User: The target is a DUF2513 domain-containing protein: MITIGESFELFLETLKHSNPNVLTLSDELIEYYLLEGFAIEAPAYLSKFTLDRLSNEGIIDKEILGESKRLQSVYFLIDQMKVWDSPSIKKSSEWKEVFSLSDKICELVHKKWTDEEIEYLKTL
The starting nanobody, numbered sequentially along its chain, is: DVQLVESGGGSVQAGGSLRLSCAASGKTLSDVTIGWFRQAPGKEREGVAAGEDDDGYFYYADSVKGRFTVSLDNAENTVYLQMNSLKPEDTALYYCAATGDPPFGFGQLGPEAYWGQGTQVTVSS

Folding the sequences together gives this model.
């Protein structure tokens, strides 16, 4: 079982791979970060287990938890749809919501914790 | 294991309302992510709404925001889709789906969703 700090680090990496800045990359890199990164990571590191663990330890608050659950739900829709190519990713309302939620969650995390505190939490 | 049964579909005139139900057996809905999907003839299936839990963390497709609301009745193990201000373009077969049990207890890649058979919604001008 990974540590709570490793869970937090992987949670943040999952959000990094679904950051709206990914859309500024080439089609090949967009698909790499989303298909080889986010799609593999989200089921594990945005799971109910991970979110509950981080919430129970106070690492993520109620607002971060809520937005993360919303992201998990949008992922469920995307997982059940045919929207995994670069043109669909750029046009899909569901993918737009993923990018928006990912950005919002990262913002909330950095509002709650300084960069130094985040690095410390990853060691726990 | 999970069986989902949709009901509440029907015909209604534009501007009308319908409430769809998705009753589950074999699994408690509060433990899983529930999605509503729809498919019109000749079109790809699209997501309508999804969420987990009874409180306010539901995603809605842009085309239905402000008109559709999902709610969960834990006592009846049923999820509802309240559809208001219906438009002809809402005409479709509506499905509920739920995530399957994870075989490994952590997030999963690939357990298939459980699907209901669907309920038809027809909105006439």
């Amino acid at each position: 079982m990974i540590t709570i700090g490793e869970s937090f680090e992987l949670f943040l990496e999952t959000l990094k791979h679904s950051n709206p800045n990914v859309l500024t990359l080439s089609d090949e890199l967009i698909e790499y970060y989303l298909l080889e990164g986010f799609a593999i990571e989200a089921p594990a590191y945005l799971s109910k287990f991970t979110l509950d663990r981080l919430s129970n330890e106070g690492i993520i608050d109620k607002e971060i938890l809520g937005e993360s659950k919303r992201l998990q739900s949008v992922y469920f829709l995307i997982d059940q749809m045919k929207v995994w190519d670069s043109p669909s990713i750029k046009k899909s309302s569901e993918w737009k919501e993923v990018f928006s939620l990912s950005d919002k969650i990262c913002e909330l995390v950095h509002k709650k914790w300084t960069d130094e505190e985040i690095e410390y939490l990853k060691t726990l | 294991d999970v069986q989902l049964v949709e009901s509440g579909g029907g015909s209604v005139q534009a501007g009308g309302s319908l409430r769809l139900s998705c009753a589950a057996s074999g699994k408690t809905l509060s433990d899983v992510t529930i999605g509503w999907f729809r498919q019109a003839p000749g079109k790809e299936r699209e997501g309508v709404a999804a969420g987990e839990d009874d409180d306010g963390y539901f995603y809605y497709a842009d085309s239905v925001k402000g008109r559709f609301t999902v709610s969960l009745d834990n006592a009846e193990n049923t999820v509802y889709l309240q559809m208001n201000s219906l438009k002809p373009e809402d005409t479709a077969l509506y499905y509920c789906a739920a995530t399957g049990d994870p075989p490994f207890g952590f997030g999963q890649l690939g357990p298939e969703a459980y699907w209901g058979q669907g309920t038809q919604v027809t909105v006439s001008s």

Reply: The structures and binding effects here are all model predictions, so experiments might show something different.

User: What does G51S do in the binder's CDR2?

Reply: Predicted binding is weaker. G51 only grazes target S73, and with serine there the binder has no reliable placement. The position may need glycine's small size or backbone freedom, so G51 stays.

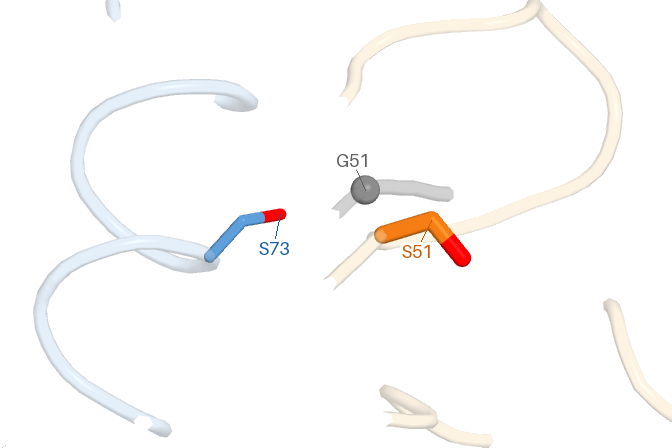
G51S beside target S73, with the old side chain gray, the new one orange and target residues blue. Only one of the repeated predictions is pictured each time, with dashes for its possible hydrogen bonds; the text follows the consensus of the predictions, so the two can differ.

User: What about T33M, G51Q and G107F together?

Reply: The modelled interface deteriorates sharply. In the starting binder, T33 of CDR1 rests against target S73 and F76, while G107 of CDR3 skims target P43 and A44. All three changes add bulk, which may crowd the interface, but the mutant's position is too uncertain to show this.

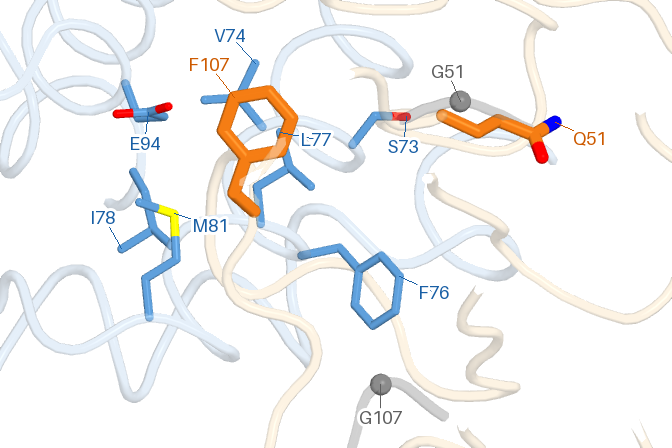
G107F and G51Q overlaid on the earlier pose, near target S73, F76, L77 and M81.

User: How does the mutant with A50F, T99M and G107W fare?

Reply: It is predicted to be very damaging, with no dependable binding mode. Binder A50 sits against S73 and L77 on a target helix, and binder T99 meets target F76. A ring may not fit where alanine's methyl group does, though the other two changes could matter as much.

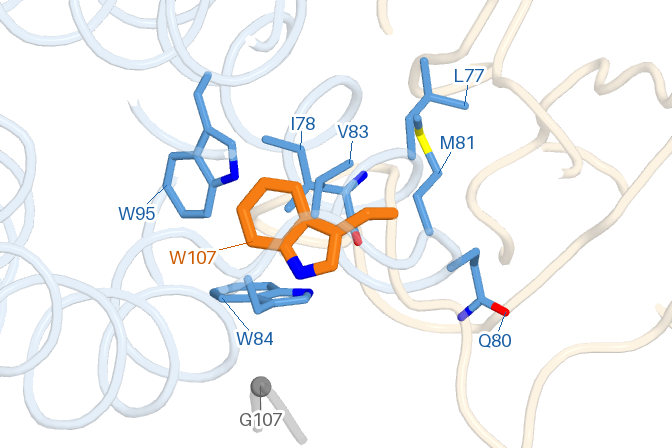
G107W overlaid on the earlier pose, near target L77, M81, W84 and W95.

User: And G35S alone, in CDR1?

Reply: Predicted binding is much weaker. Binder G35 lies at the edge of contact with target F76, and the serine mutant finds no convincing fit. That light contact does not explain so large a loss, but there may be no room for a side chain.

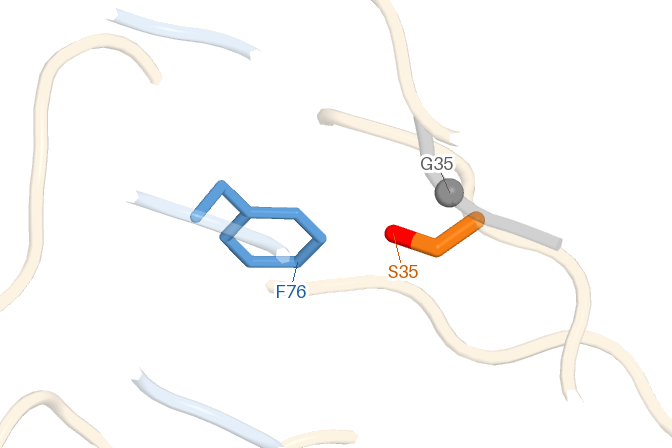
G35S beside target F76.

User: What happens with F58W, Y59N and G105F?

Reply: The modelled interface deteriorates badly, leaving the binder's placement uncertain. Binder Y59 originally spreads across target V74, L77, E94 and E97, whereas F58 only brushes target R70 and G105 has no lasting contact. Losing the tyrosine ring is a plausible cause, although this mutant does not isolate it.

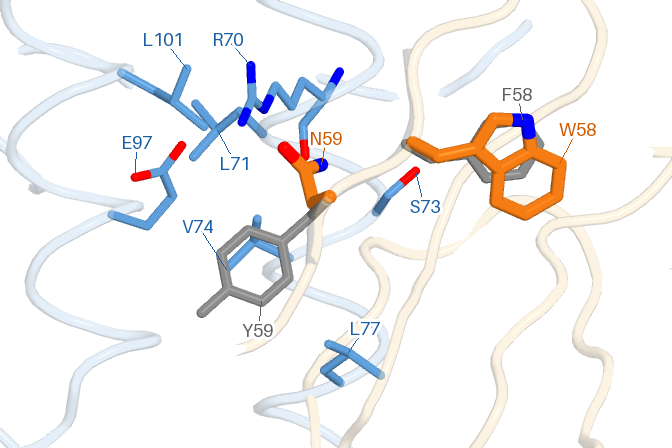
Y59N and F58W overlaid on the earlier pose, near target R70, V74, L77 and E97.

User: Suppose CDR2 takes Y57S, F58V and Y59P?

Reply: That is predicted to be highly damaging, and no clear pose emerges. The binder loses three consecutive aromatic rings, including Y57 against target G66 and the broadly engaged Y59. Proline also removes a backbone hydrogen-bond donor and could distort the strand.

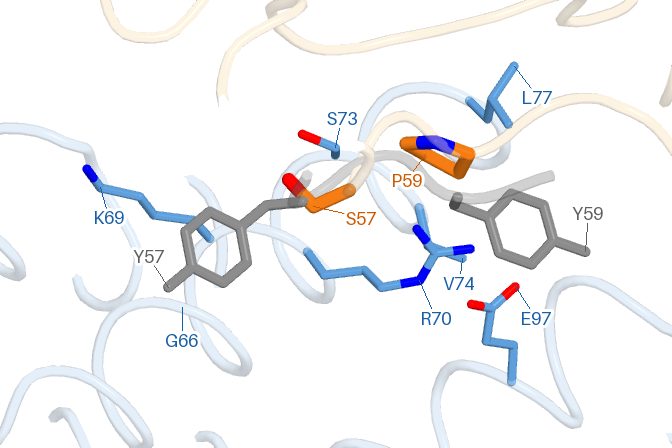
Y59P and Y57S with target G66, R70, V74 and L77.

User: What about G51R, F58Y and F106Y?

Reply: Predicted binding is weaker, so the starting sequence remains the best design so far. Binder G51 and F58 make only glancing contacts, F106 makes no consistent one, and the mutant cannot be placed reliably. The contacts explain little, but the result again fits a preference for glycine at 51.

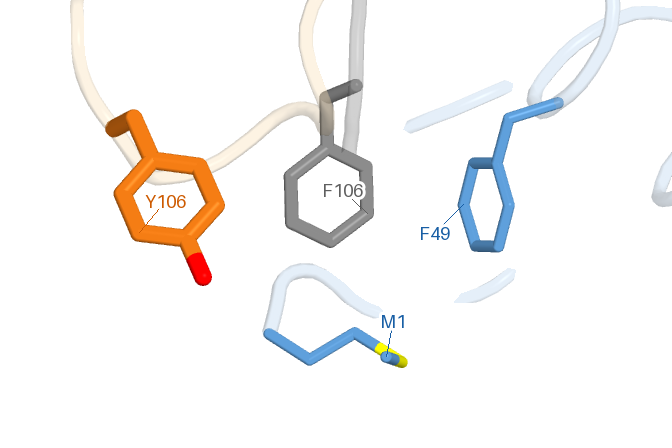
F106Y overlaid on the earlier pose, near target M1 and F49.

User: What does T99R do in CDR3?

Reply: The modelled interface improves greatly, and this mutant becomes the best design so far. Arginine lies against target F76, as threonine does, but its longer chain and positive charge may suit an aromatic ring better. The binder also shifts: its E44 and D54 gain salt bridges with target K82 and K69, respectively, while its Y57 leaves target G66. Some of the benefit may come from this repositioning.

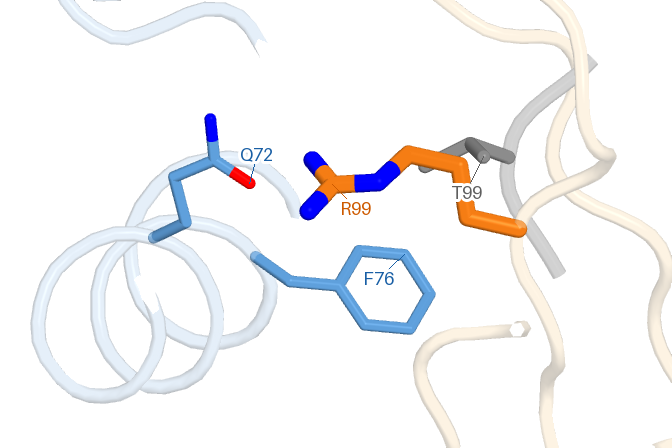
T99R with target Q72 and F76.

User: With R99 kept, what do I34L, Y57T and P102I do?

Reply: Together they are predicted to be damaging and are not kept. Binder residue 34 still just grazes target F76, I102 gains a faint contact with target P43, and T57 hardly reaches target R70, which Y57 leans on. Elsewhere, binder F104 meets target I2 and Y45, and binder W115 hydrogen-bonds to target Q80, but the salt bridge to target K82 disappears. The losses appear to outweigh the gains.

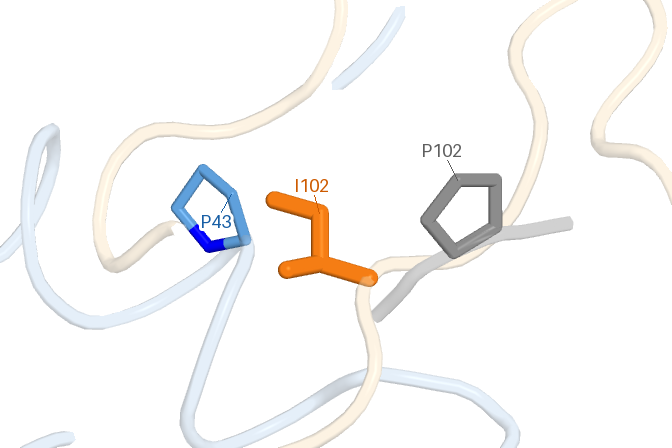
P102I near target P43, with the old binder overlaid on the new pose.

User: And G35P, A50S and D54N?

Reply: Predicted binding is far weaker, despite some new contacts. Binder P35 presses on target L77, and S50 keeps alanine's contacts while hydrogen-bonding to the backbone of target S73. However, neutral N54 gives up the salt bridge with target K69, binder A97 and A113 come away from target F76, and binder T33 leaves target S73. The lost charge pair and poorer coverage of F76 may both contribute.

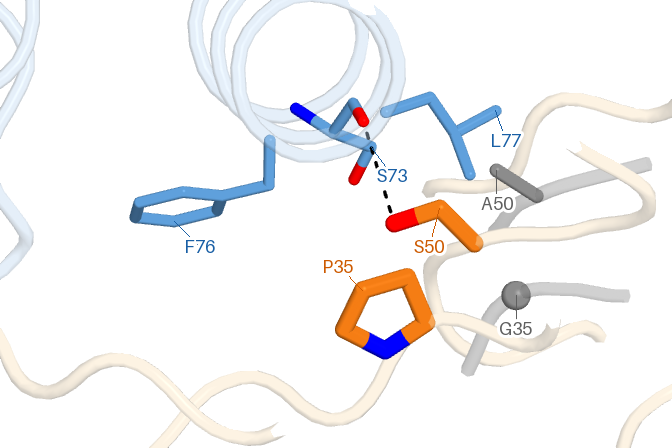
A50S and G35P with target S73, F76 and L77.

User: How about G35D, G51L and Y59F?

Reply: The modelled interface deteriorates severely, with no trustworthy pose. In the best design so far, binder Y59 adds hydrogen bonds to the backbone of target S93 and E94, and phenylalanine lacks the hydroxyl that probably makes them. The mutant also replaces two glycines that are each sensitive even to serine, so the blame cannot be assigned.

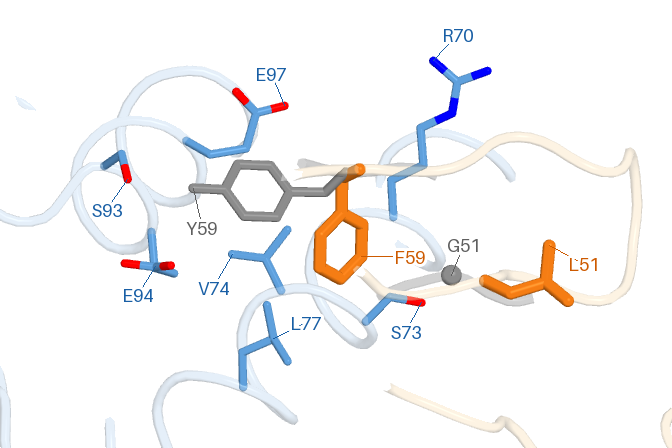
Y59F and G51L overlaid on the earlier pose, near target S73, L77, S93 and E94.

User: What comes of A50M, R99N and A113T?

Reply: They are predicted to be very damaging, and the binder has no settled position. Its R99 and A113 both lie against target F76 beforehand, and its A50 against target S73 and L77. Shortening the arginine while enlarging both alanines plausibly spoils the fit along this helix.

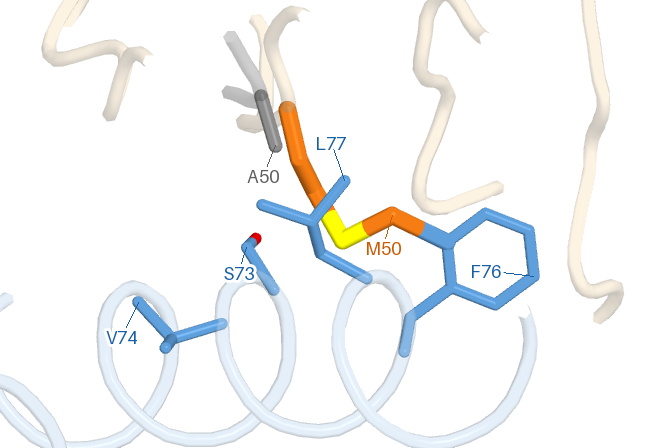
A50M with target S73, V74, F76 and L77.

User: What does E52L do on its own?

Reply: Predicted binding is weaker, so E52 stays in CDR2. Glutamate forms a salt bridge with target K48, whereas leucine nestles among target K48, K69 and Q72 and hydrogen-bonds through its backbone to target S73. Binder D55 replaces D54 as the partner of target K69, and binder E44 loses target K82. Greasy contact seems a poor substitute for negative charge beside these lysines.

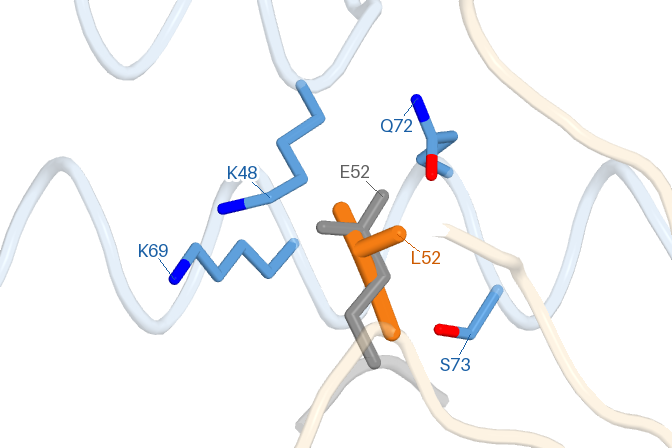
E52L with target K48, K69, Q72 and S73, the old binder overlaid on the new pose.

User: What about G56S, R99K and D101Q?

Reply: Predicted binding is stronger, making this the best design so far. Binder D101 has no stable target contact, but Q101 hydrogen-bonds to target Q72 and the backbone of target K48. K99 stays against target F76, and residue 56 still has no regular partner. Binder T33 gains a hydrogen bond to target Q72, D54 switches from target K69 to K48, and Y57 returns to target G66, although T33 leaves target S73 and A113 leaves target F76. Glutamine's longer reach and ability to donate hydrogen bonds offer a likely explanation, but its effect is not isolated.

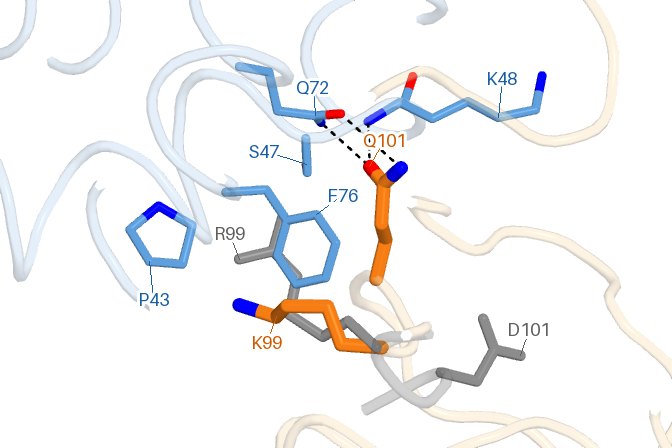
D101Q and R99K with target K48, Q72 and F76, the old binder overlaid on the new pose.

User: From there, what do K99R, G105D and G107A do?

Reply: The modelled interface deteriorates. Binder R99 keeps the contact with target F76 and adds a salt bridge with target D79, while residues 105 and 107 have no steady partners before or after. Binder F37, F104 and A113 gain contacts with target M81, F49 and F76, respectively, yet T33 and Q101 both lose their hydrogen bonds to target Q72. That loss may be decisive, and the result does not show that arginine itself is worse than lysine.

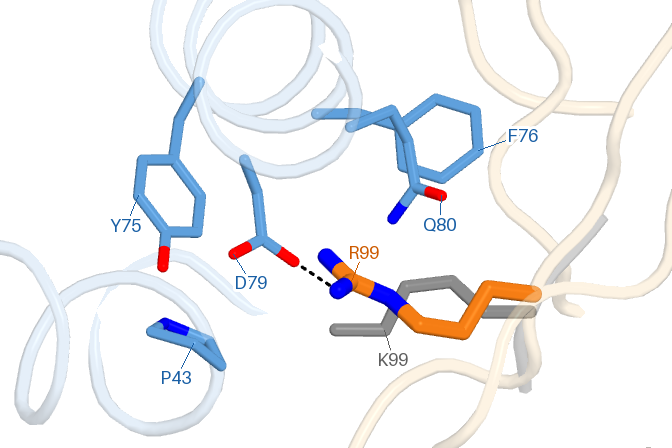
K99R with target Y75, F76, D79 and Q80.

User: Which design is best overall?

Reply: The one carrying G56S, T99K and D101Q relative to the start, with much stronger predicted binding and a confidently modelled interface: DVQLVESGGGSVQAGGSLRLSCAASGKTLSDVTIGWFRQAPGKEREGVAAGEDDDSYFYYADSVKGRFTVSLDNAENTVYLQMNSLKPEDTALYYCAAKGQPPFGFGQLGPEAYWGQGTQVTVSS

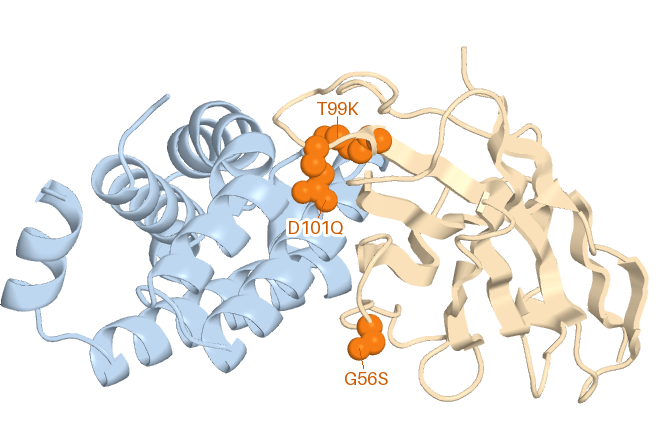
The whole final complex, with the target pale blue, the binder pale orange and side chains that differ from the start as orange spheres.

User: What does this target want from a binder?

Reply: The predictions favor close coverage of the target helix from Q72 to Q80. Binder T33, F37, A97 and K99 surround target F76, with a long, positive side chain preferred at 99. Small A50 and aromatic Y59 cover target L77, while framework R45 and W115 hold target Q80. Around this core, the models favor hydrogen-bonding side chains at binder 33 and 101 for target Q72, and acidic ones at binder 52, 54 and 55 for target K48 and K69.

They disfavor replacing binder G35 or G51, or trading the charge of E52 for a hydrophobic side chain. Enlarging A50 and removing the CDR2 aromatic rings also look unfavorable, though that evidence comes only from combined changes.